Designing an antibody Fv against Burkholderia HrpB1/HrpK

The site on HrpB1/HrpK, a type III secretion protein from Burkholderia, posed a problem of mixed chemistry. Its helices exposed a hydrophobic surface bordered by glutamates and arginines, so a binder had to cover nonpolar side chains while leaving the nearby charges paired or wet. Every structure and outcome here was computed, and none of these antibodies was made or assayed.

Target sequence: MMELLTELPADAPAMAQAIIEHIEANELDEAEALLARMHDVYPETREVHVFAVTIALVRGRPHEAWQIVNGLPDDRAPELKAICLKVLDDPSWHGYATAHEDSTDPYVRLAMRRLLERD

Starting Fv: VH: EVQLVESGGGLVQPGGSLRLSCAASGFTLSLSIVHWVRQAPGKGLEWVAYIRVKEGSTDYADSVKGRFTISADTSKNTAYLQMNSLRAEDTAVYYCARSFQYRWLFPFNGNIYWGQGTLVTVSS VL: DIQMTQSPSSLSASVGDRVTITCRASQDIGYLLAWYQQKPGKAPKLLIYSTDRLASGVPSRFSGSGSGTDFTLTISSLQPEDFATYYCQQEDFTPWTFGQGTKVEIK

Numbering is sequential along each chain rather than by an antibody scheme. Antibody residues are marked heavy-chain or light-chain, and the partners they contact belong to the target. Each variant was built on the running best, initially the starting Fv, and compared with it.

The first variant changed heavy-chain tryptophan 104 to phenylalanine and heavy-chain phenylalanine 106 to leucine, both in CDR-H3. The tryptophan had covered Ile83, Leu110, Ala111, Arg114 and Leu115, and the phenylalanine had rested against Ile20, Val50, Phe51 and Thr54. The variant was predicted to bind worse. The smaller ring kept only Ala111 and Arg114, and the leucine lost Thr54. Reduced hydrophobic coverage was a likely cause, though neither substitution could be singled out.

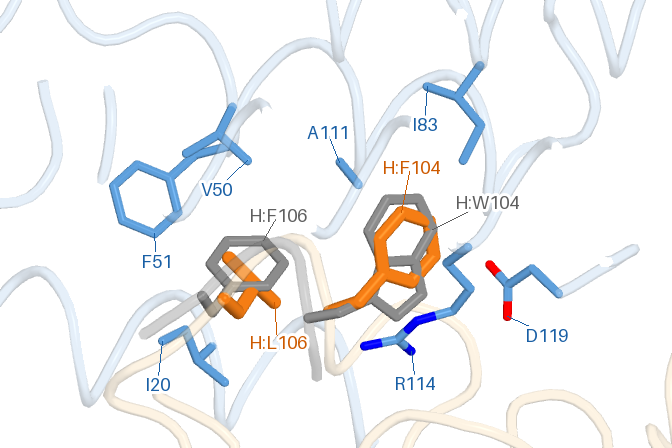
Heavy-chain tryptophan 104 to phenylalanine and phenylalanine 106 to leucine near Ile20, Phe51 and Arg114, with old side chains gray, new ones orange and target residues blue. Dashes in these pictures mark polar contacts in a single prediction; the text counts only contacts that most of the models share.

Next came heavy-chain leucine 31 to asparagine in CDR-H1 and heavy-chain tyrosine 102 to phenylalanine in CDR-H3. The leucine had touched Glu24 and Val58, the tyrosine Thr54 and Ile83. Predicted binding was about the same, and the starting Fv was retained. The asparagine traded packing for a hydrogen bond to the Ile23 backbone, while the phenylalanine added Leu57 and Val58. Gains and losses may have balanced.

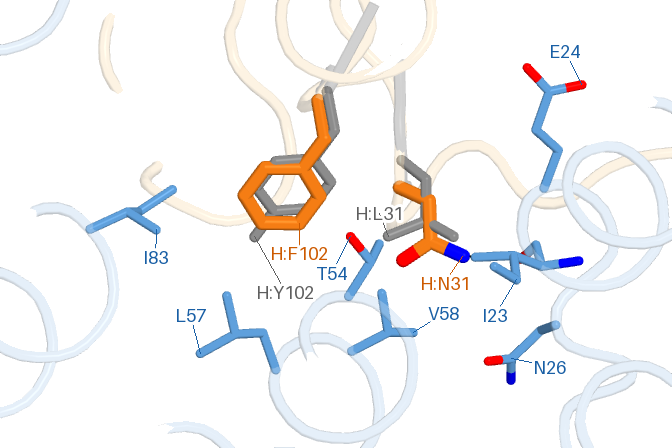
Heavy-chain tyrosine 102 to phenylalanine and leucine 31 to asparagine, with Ile23, Thr54, Val58 and Ile83.

Heavy-chain threonine 28 to leucine was paired with heavy-chain proline 107 to tyrosine. The CDR-H1 threonine had lain against Ala25 and Asn26, its backbone hydrogen-bonded to that of Glu24, and the CDR-H3 proline had met the target's Tyr107. This variant was expected to be a weaker binder. The leucine held only Asn26, the new tyrosine reached Met2 and Thr6 instead, and light-chain Asp28 lost its salt bridge to Arg113. The missing backbone bond may have contributed.

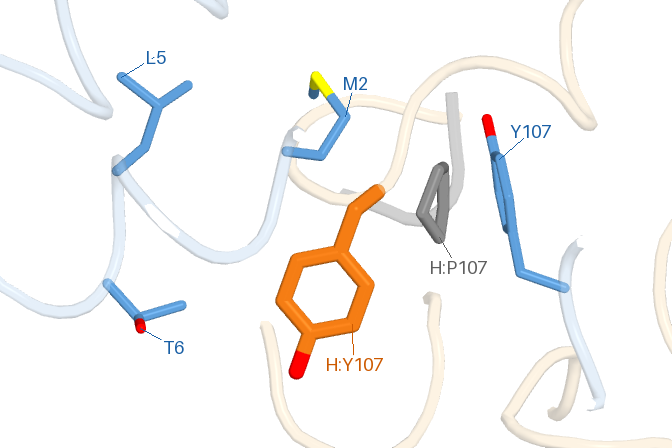
Heavy-chain proline 107 to tyrosine beside the target's Met2, Thr6 and Tyr107.

Another variant combined heavy-chain arginine 52 to phenylalanine with heavy-chain tryptophan 104 to proline. The CDR-H2 arginine had sat near the like-charged Arg114, which the tryptophan also covered. Binding was predicted to be worse. The phenylalanine packed against Arg118, but the proline reached only Leu110 and Arg114. Lost surface or a constrained loop probably outweighed any relief from repulsion.

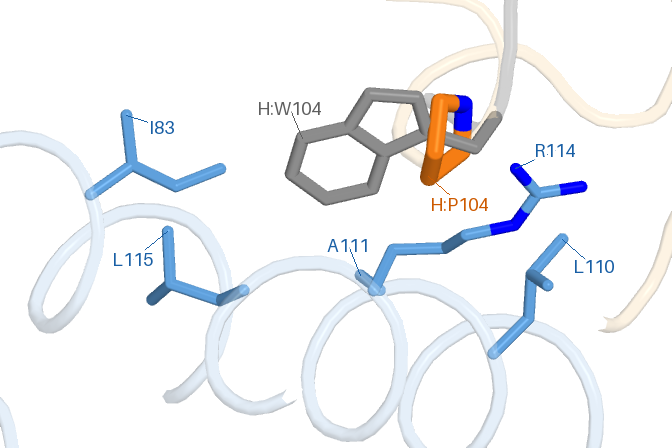
Heavy-chain tryptophan 104 to proline, with Ile83, Leu110, Arg114 and Leu115.

Heavy-chain tyrosine 102 to leucine and heavy-chain tryptophan 104 to glycine then replaced both rings that had touched Ile83. The result was expected to be a far weaker binder. No reliable bound arrangement emerged, so contacts could not explain it, although removing aromatic bulk and loosening the backbone plausibly unsettled CDR-H3.

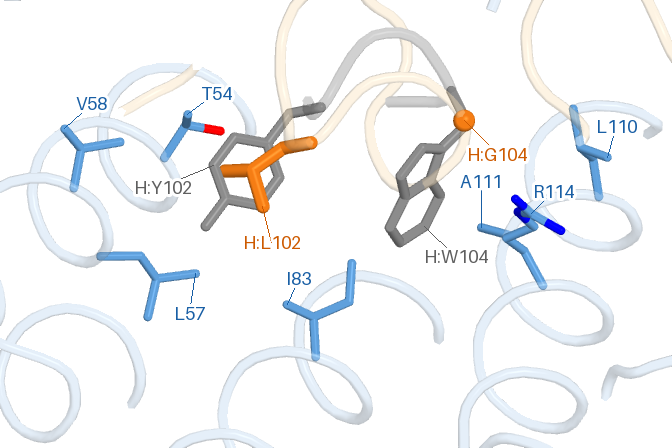
Heavy-chain tryptophan 104 to glycine and tyrosine 102 to leucine, with Thr54, Ile83 and Arg114.

The next substitutions were heavy-chain leucine 31 to isoleucine, beside Glu24 and Val58, and heavy-chain phenylalanine 100 to lysine, where the CDR-H3 ring had covered Ile20, Ile23 and Glu24. The variant was predicted to bind far worse. Its placement on the target was uncertain. A charge beside the target's isoleucines could have been costly, as could the new branching in CDR-H1.

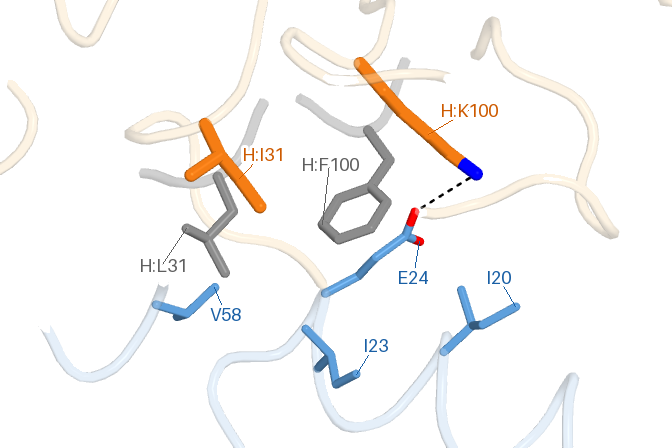
Heavy-chain leucine 31 to isoleucine and phenylalanine 100 to lysine, with Ile20, Ile23, Glu24 and Val58.

Heavy-chain leucine 31 to isoleucine recurred with heavy-chain tyrosine 113 to phenylalanine and light-chain tyrosine 31 to tryptophan. The heavy-chain tyrosine had grazed Glu24 from CDR-H3, while the light-chain one had covered Pro106, Tyr107 and Leu110 from CDR-L1. A much weaker binder was predicted. The antibody shifted, leaving the isoleucine only brushing Leu57, Gly60 and Val87, the phenylalanine against Asn26 and the tryptophan against Leu110 alone. Even these conservative substitutions apparently spoiled the fit when combined.

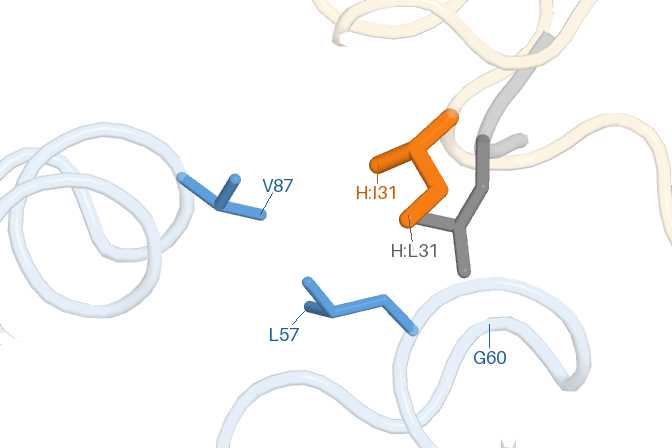
Heavy-chain leucine 31 to isoleucine near Leu57, Gly60 and Val87, with the old binder laid onto the new pose.

A further variant changed heavy-chain threonine 28 to tyrosine, phenylalanine 100 to leucine and phenylalanine 106 to tyrosine. The threonine had adjoined Glu24 through Asn26, and both rings had leaned on Ile20 and its hydrophobic neighbours. It was predicted to bind worse. In a shifted complex the backbone bond to Glu24 survived, but the leucine touched only Glu24 and heavy-chain Tyr106 had no stable contact. Its hydroxyl may have been unwelcome on that nonpolar patch.

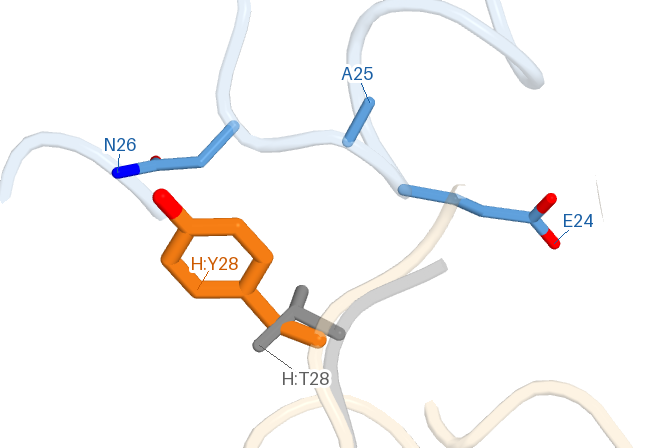
Heavy-chain threonine 28 to tyrosine beside Glu24, Ala25 and Asn26.

Still on the starting Fv, heavy-chain threonine 28 to isoleucine, tryptophan 104 to phenylalanine and phenylalanine 108 to isoleucine came together. The threonine had faced Ala25 and Asn26, the tryptophan the patch around Ala111, and the CDR-H3 phenylalanine Leu5, Ala16, Ile20 and Phe51. This variant was predicted to bind better and became the running best. Heavy-chain Ile28 preserved the threonine's contacts, perhaps because both branch at the beta carbon. Heavy-chain Phe104 held Ala111, Arg114 and Leu115, and heavy-chain Ile108 kept Leu5 and Ile20. Light-chain Thr94 gained a hydrogen bond to Glu117, while light-chain Asp28 lost its Arg113 salt bridge. These contacts did not clearly explain the gain, but they showed that the tryptophan was replaceable in this setting.

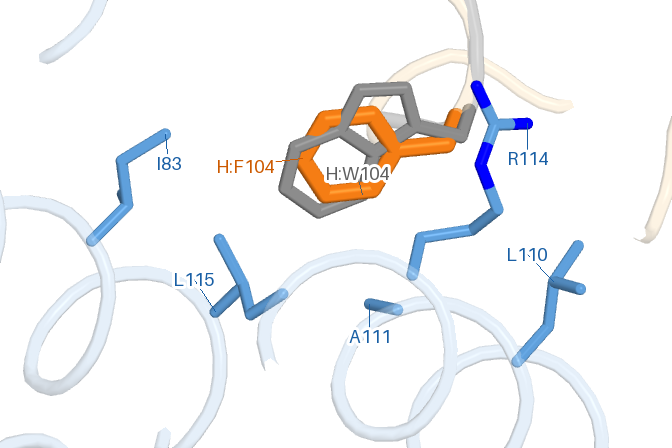
Heavy-chain tryptophan 104 to phenylalanine, with Ala111, Arg114 and Leu115.

Light-chain aspartate 28 to leucine and light-chain threonine 94 to serine followed. The CDR-L1 aspartate had made a backbone hydrogen bond to Arg113, and the CDR-L3 threonine had hydrogen-bonded to Glu117. The variant was expected to be a stronger binder, and both substitutions were carried forward. The serine maintained the Glu117 bonding, the leucine only skimmed Arg113, and heavy-chain Leu105 gained Met2. Such small differences left the cause unclear.

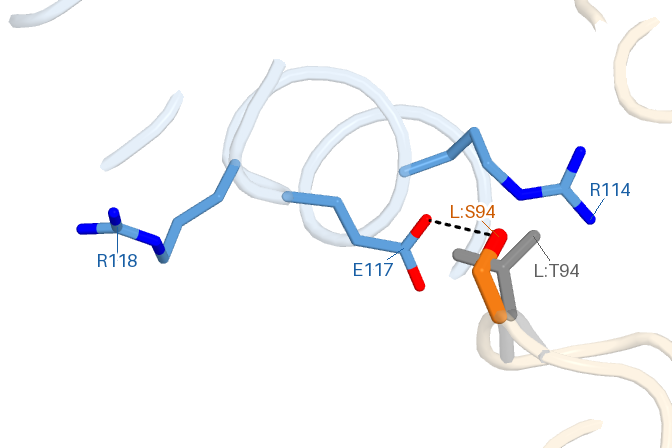
Light-chain threonine 94 to serine near Arg114, Glu117 and Arg118.

Light-chain glycine 30 to isoleucine was tried with light-chain glutamate 91 to aspartate. The CDR-L1 glycine had lacked a stable contact, and the CDR-L3 glutamate had made a backbone hydrogen bond to Arg114. The variant was predicted to bind better and took over as the running best. The isoleucine nestled against Pro106, Arg109, Leu110 and Arg113, while the aspartate kept the backbone bond and added a salt bridge to Arg114. Both the filled space and the better-placed carboxylate could have helped.

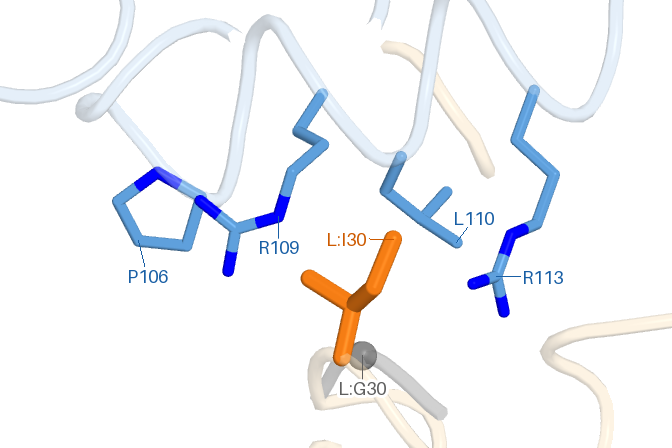
Light-chain glycine 30 to isoleucine, with Pro106, Arg109, Leu110 and Arg113.

The next variant carried heavy-chain phenylalanine 27 to histidine, lysine 54 to isoleucine and phenylalanine 104 to alanine. The CDR-H1 ring had brushed Glu24 and Ala25, the CDR-H2 lysine had no lasting partner, and the CDR-H3 ring had covered Ala111, Arg114 and Leu115. Predicted binding was far worse. The histidine grazed Ala25, the isoleucine found no partner, and the alanine scarcely reached Tyr107, Leu110 and Arg114. Losing the CDR-H3 ring was the likeliest cause, consistent with the earlier proline and glycine variants.

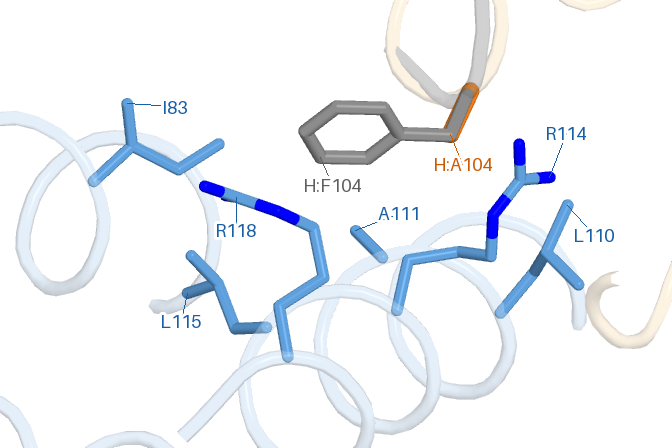
Heavy-chain phenylalanine 104 to alanine, with Leu110, Ala111, Arg114 and Leu115.

Heavy-chain phenylalanine 100 to arginine and heavy-chain leucine 105 to histidine, in CDR-H3, were joined by light-chain aspartate 92 to methionine in CDR-L3. The phenylalanine had touched Ile23 and Glu24, and the leucine Val50 and Leu80. The aspartate had rested on Leu110 and formed a salt bridge with Arg113. This was expected to be a far weaker binder. No dependable complex was obtained, but polar groups on hydrophobic patches and the loss of an ion pair were plausible penalties.

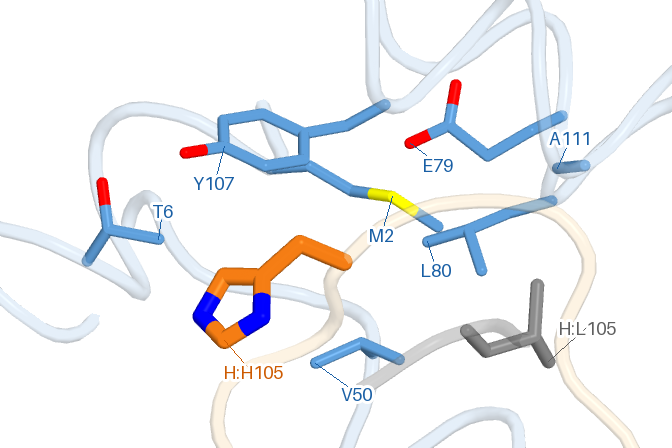
Heavy-chain leucine 105 to histidine near Val50, Glu79 and Leu80, with the variant laid onto the earlier design's pose.

Another combination was heavy-chain arginine 52 to leucine, phenylalanine 106 to leucine and asparagine 111 to glycine. The arginine had neighboured Arg114, the ring had covered Ile20, Val50, Phe51 and Thr54, and the CDR-H3 asparagine had hydrogen-bonded to Glu24. The variant was predicted to bind far worse. Heavy-chain Leu52 found no stable contact, heavy-chain Leu106 lost Thr54, and the glycine hardly reached Glu24. Heavy-chain Ile28 and Leu31 also let go of Glu24, suggesting that the network around this glutamate mattered.

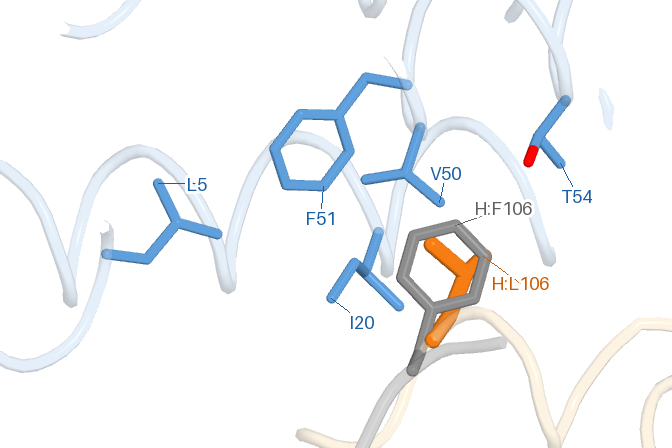
Heavy-chain phenylalanine 106 to leucine, with Ile20, Val50, Phe51 and Thr54.

The best design overall carried heavy-chain Ile28, Phe104 and Ile108 with light-chain Leu28, Ile30, Asp91 and Ser94. It was predicted to bind far better than the starting Fv, with a confidently modelled interface.

Final Fv: VH: EVQLVESGGGLVQPGGSLRLSCAASGFILSLSIVHWVRQAPGKGLEWVAYIRVKEGSTDYADSVKGRFTISADTSKNTAYLQMNSLRAEDTAVYYCARSFQYRFLFPINGNIYWGQGTLVTVSS VL: DIQMTQSPSSLSASVGDRVTITCRASQLIIYLLAWYQQKPGKAPKLLIYSTDRLASGVPSRFSGSGSGTDFTLTISSLQPEDFATYYCQQDDFSPWTFGQGTKVEIK

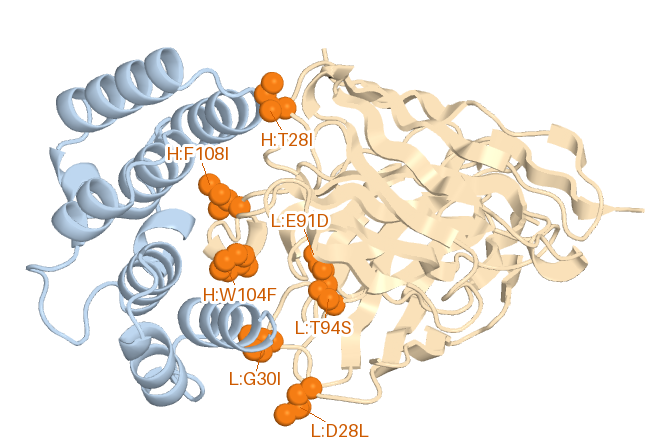
The final complex, with the target pale blue, the antibody pale orange and side chains differing from the start as orange spheres.

The predictions favored a hydrophobic CDR-H3, with aromatic rings at heavy-chain 100, 102, 104 and 106 and aliphatic side chains at heavy-chain 105 and 108. At the acidic edge they favored holding Glu24 through heavy-chain Arg98, Asn109, Asn111 and the backbone of heavy-chain Ile28. At the basic edge they favored nonpolar bulk at light-chain 30 and aspartates at light-chain 91 and 92 to pair with Arg114 and Arg113, with light-chain Ser94 bonding to nearby Glu117. They disfavored variants that removed the ring at heavy-chain 104, shrank or hydroxylated the one at heavy-chain 106, put charge at heavy-chain 100 or isoleucine at heavy-chain 31, or loosened the hold on Glu24. Because substitutions always came in groups, each single-position preference remained an inference.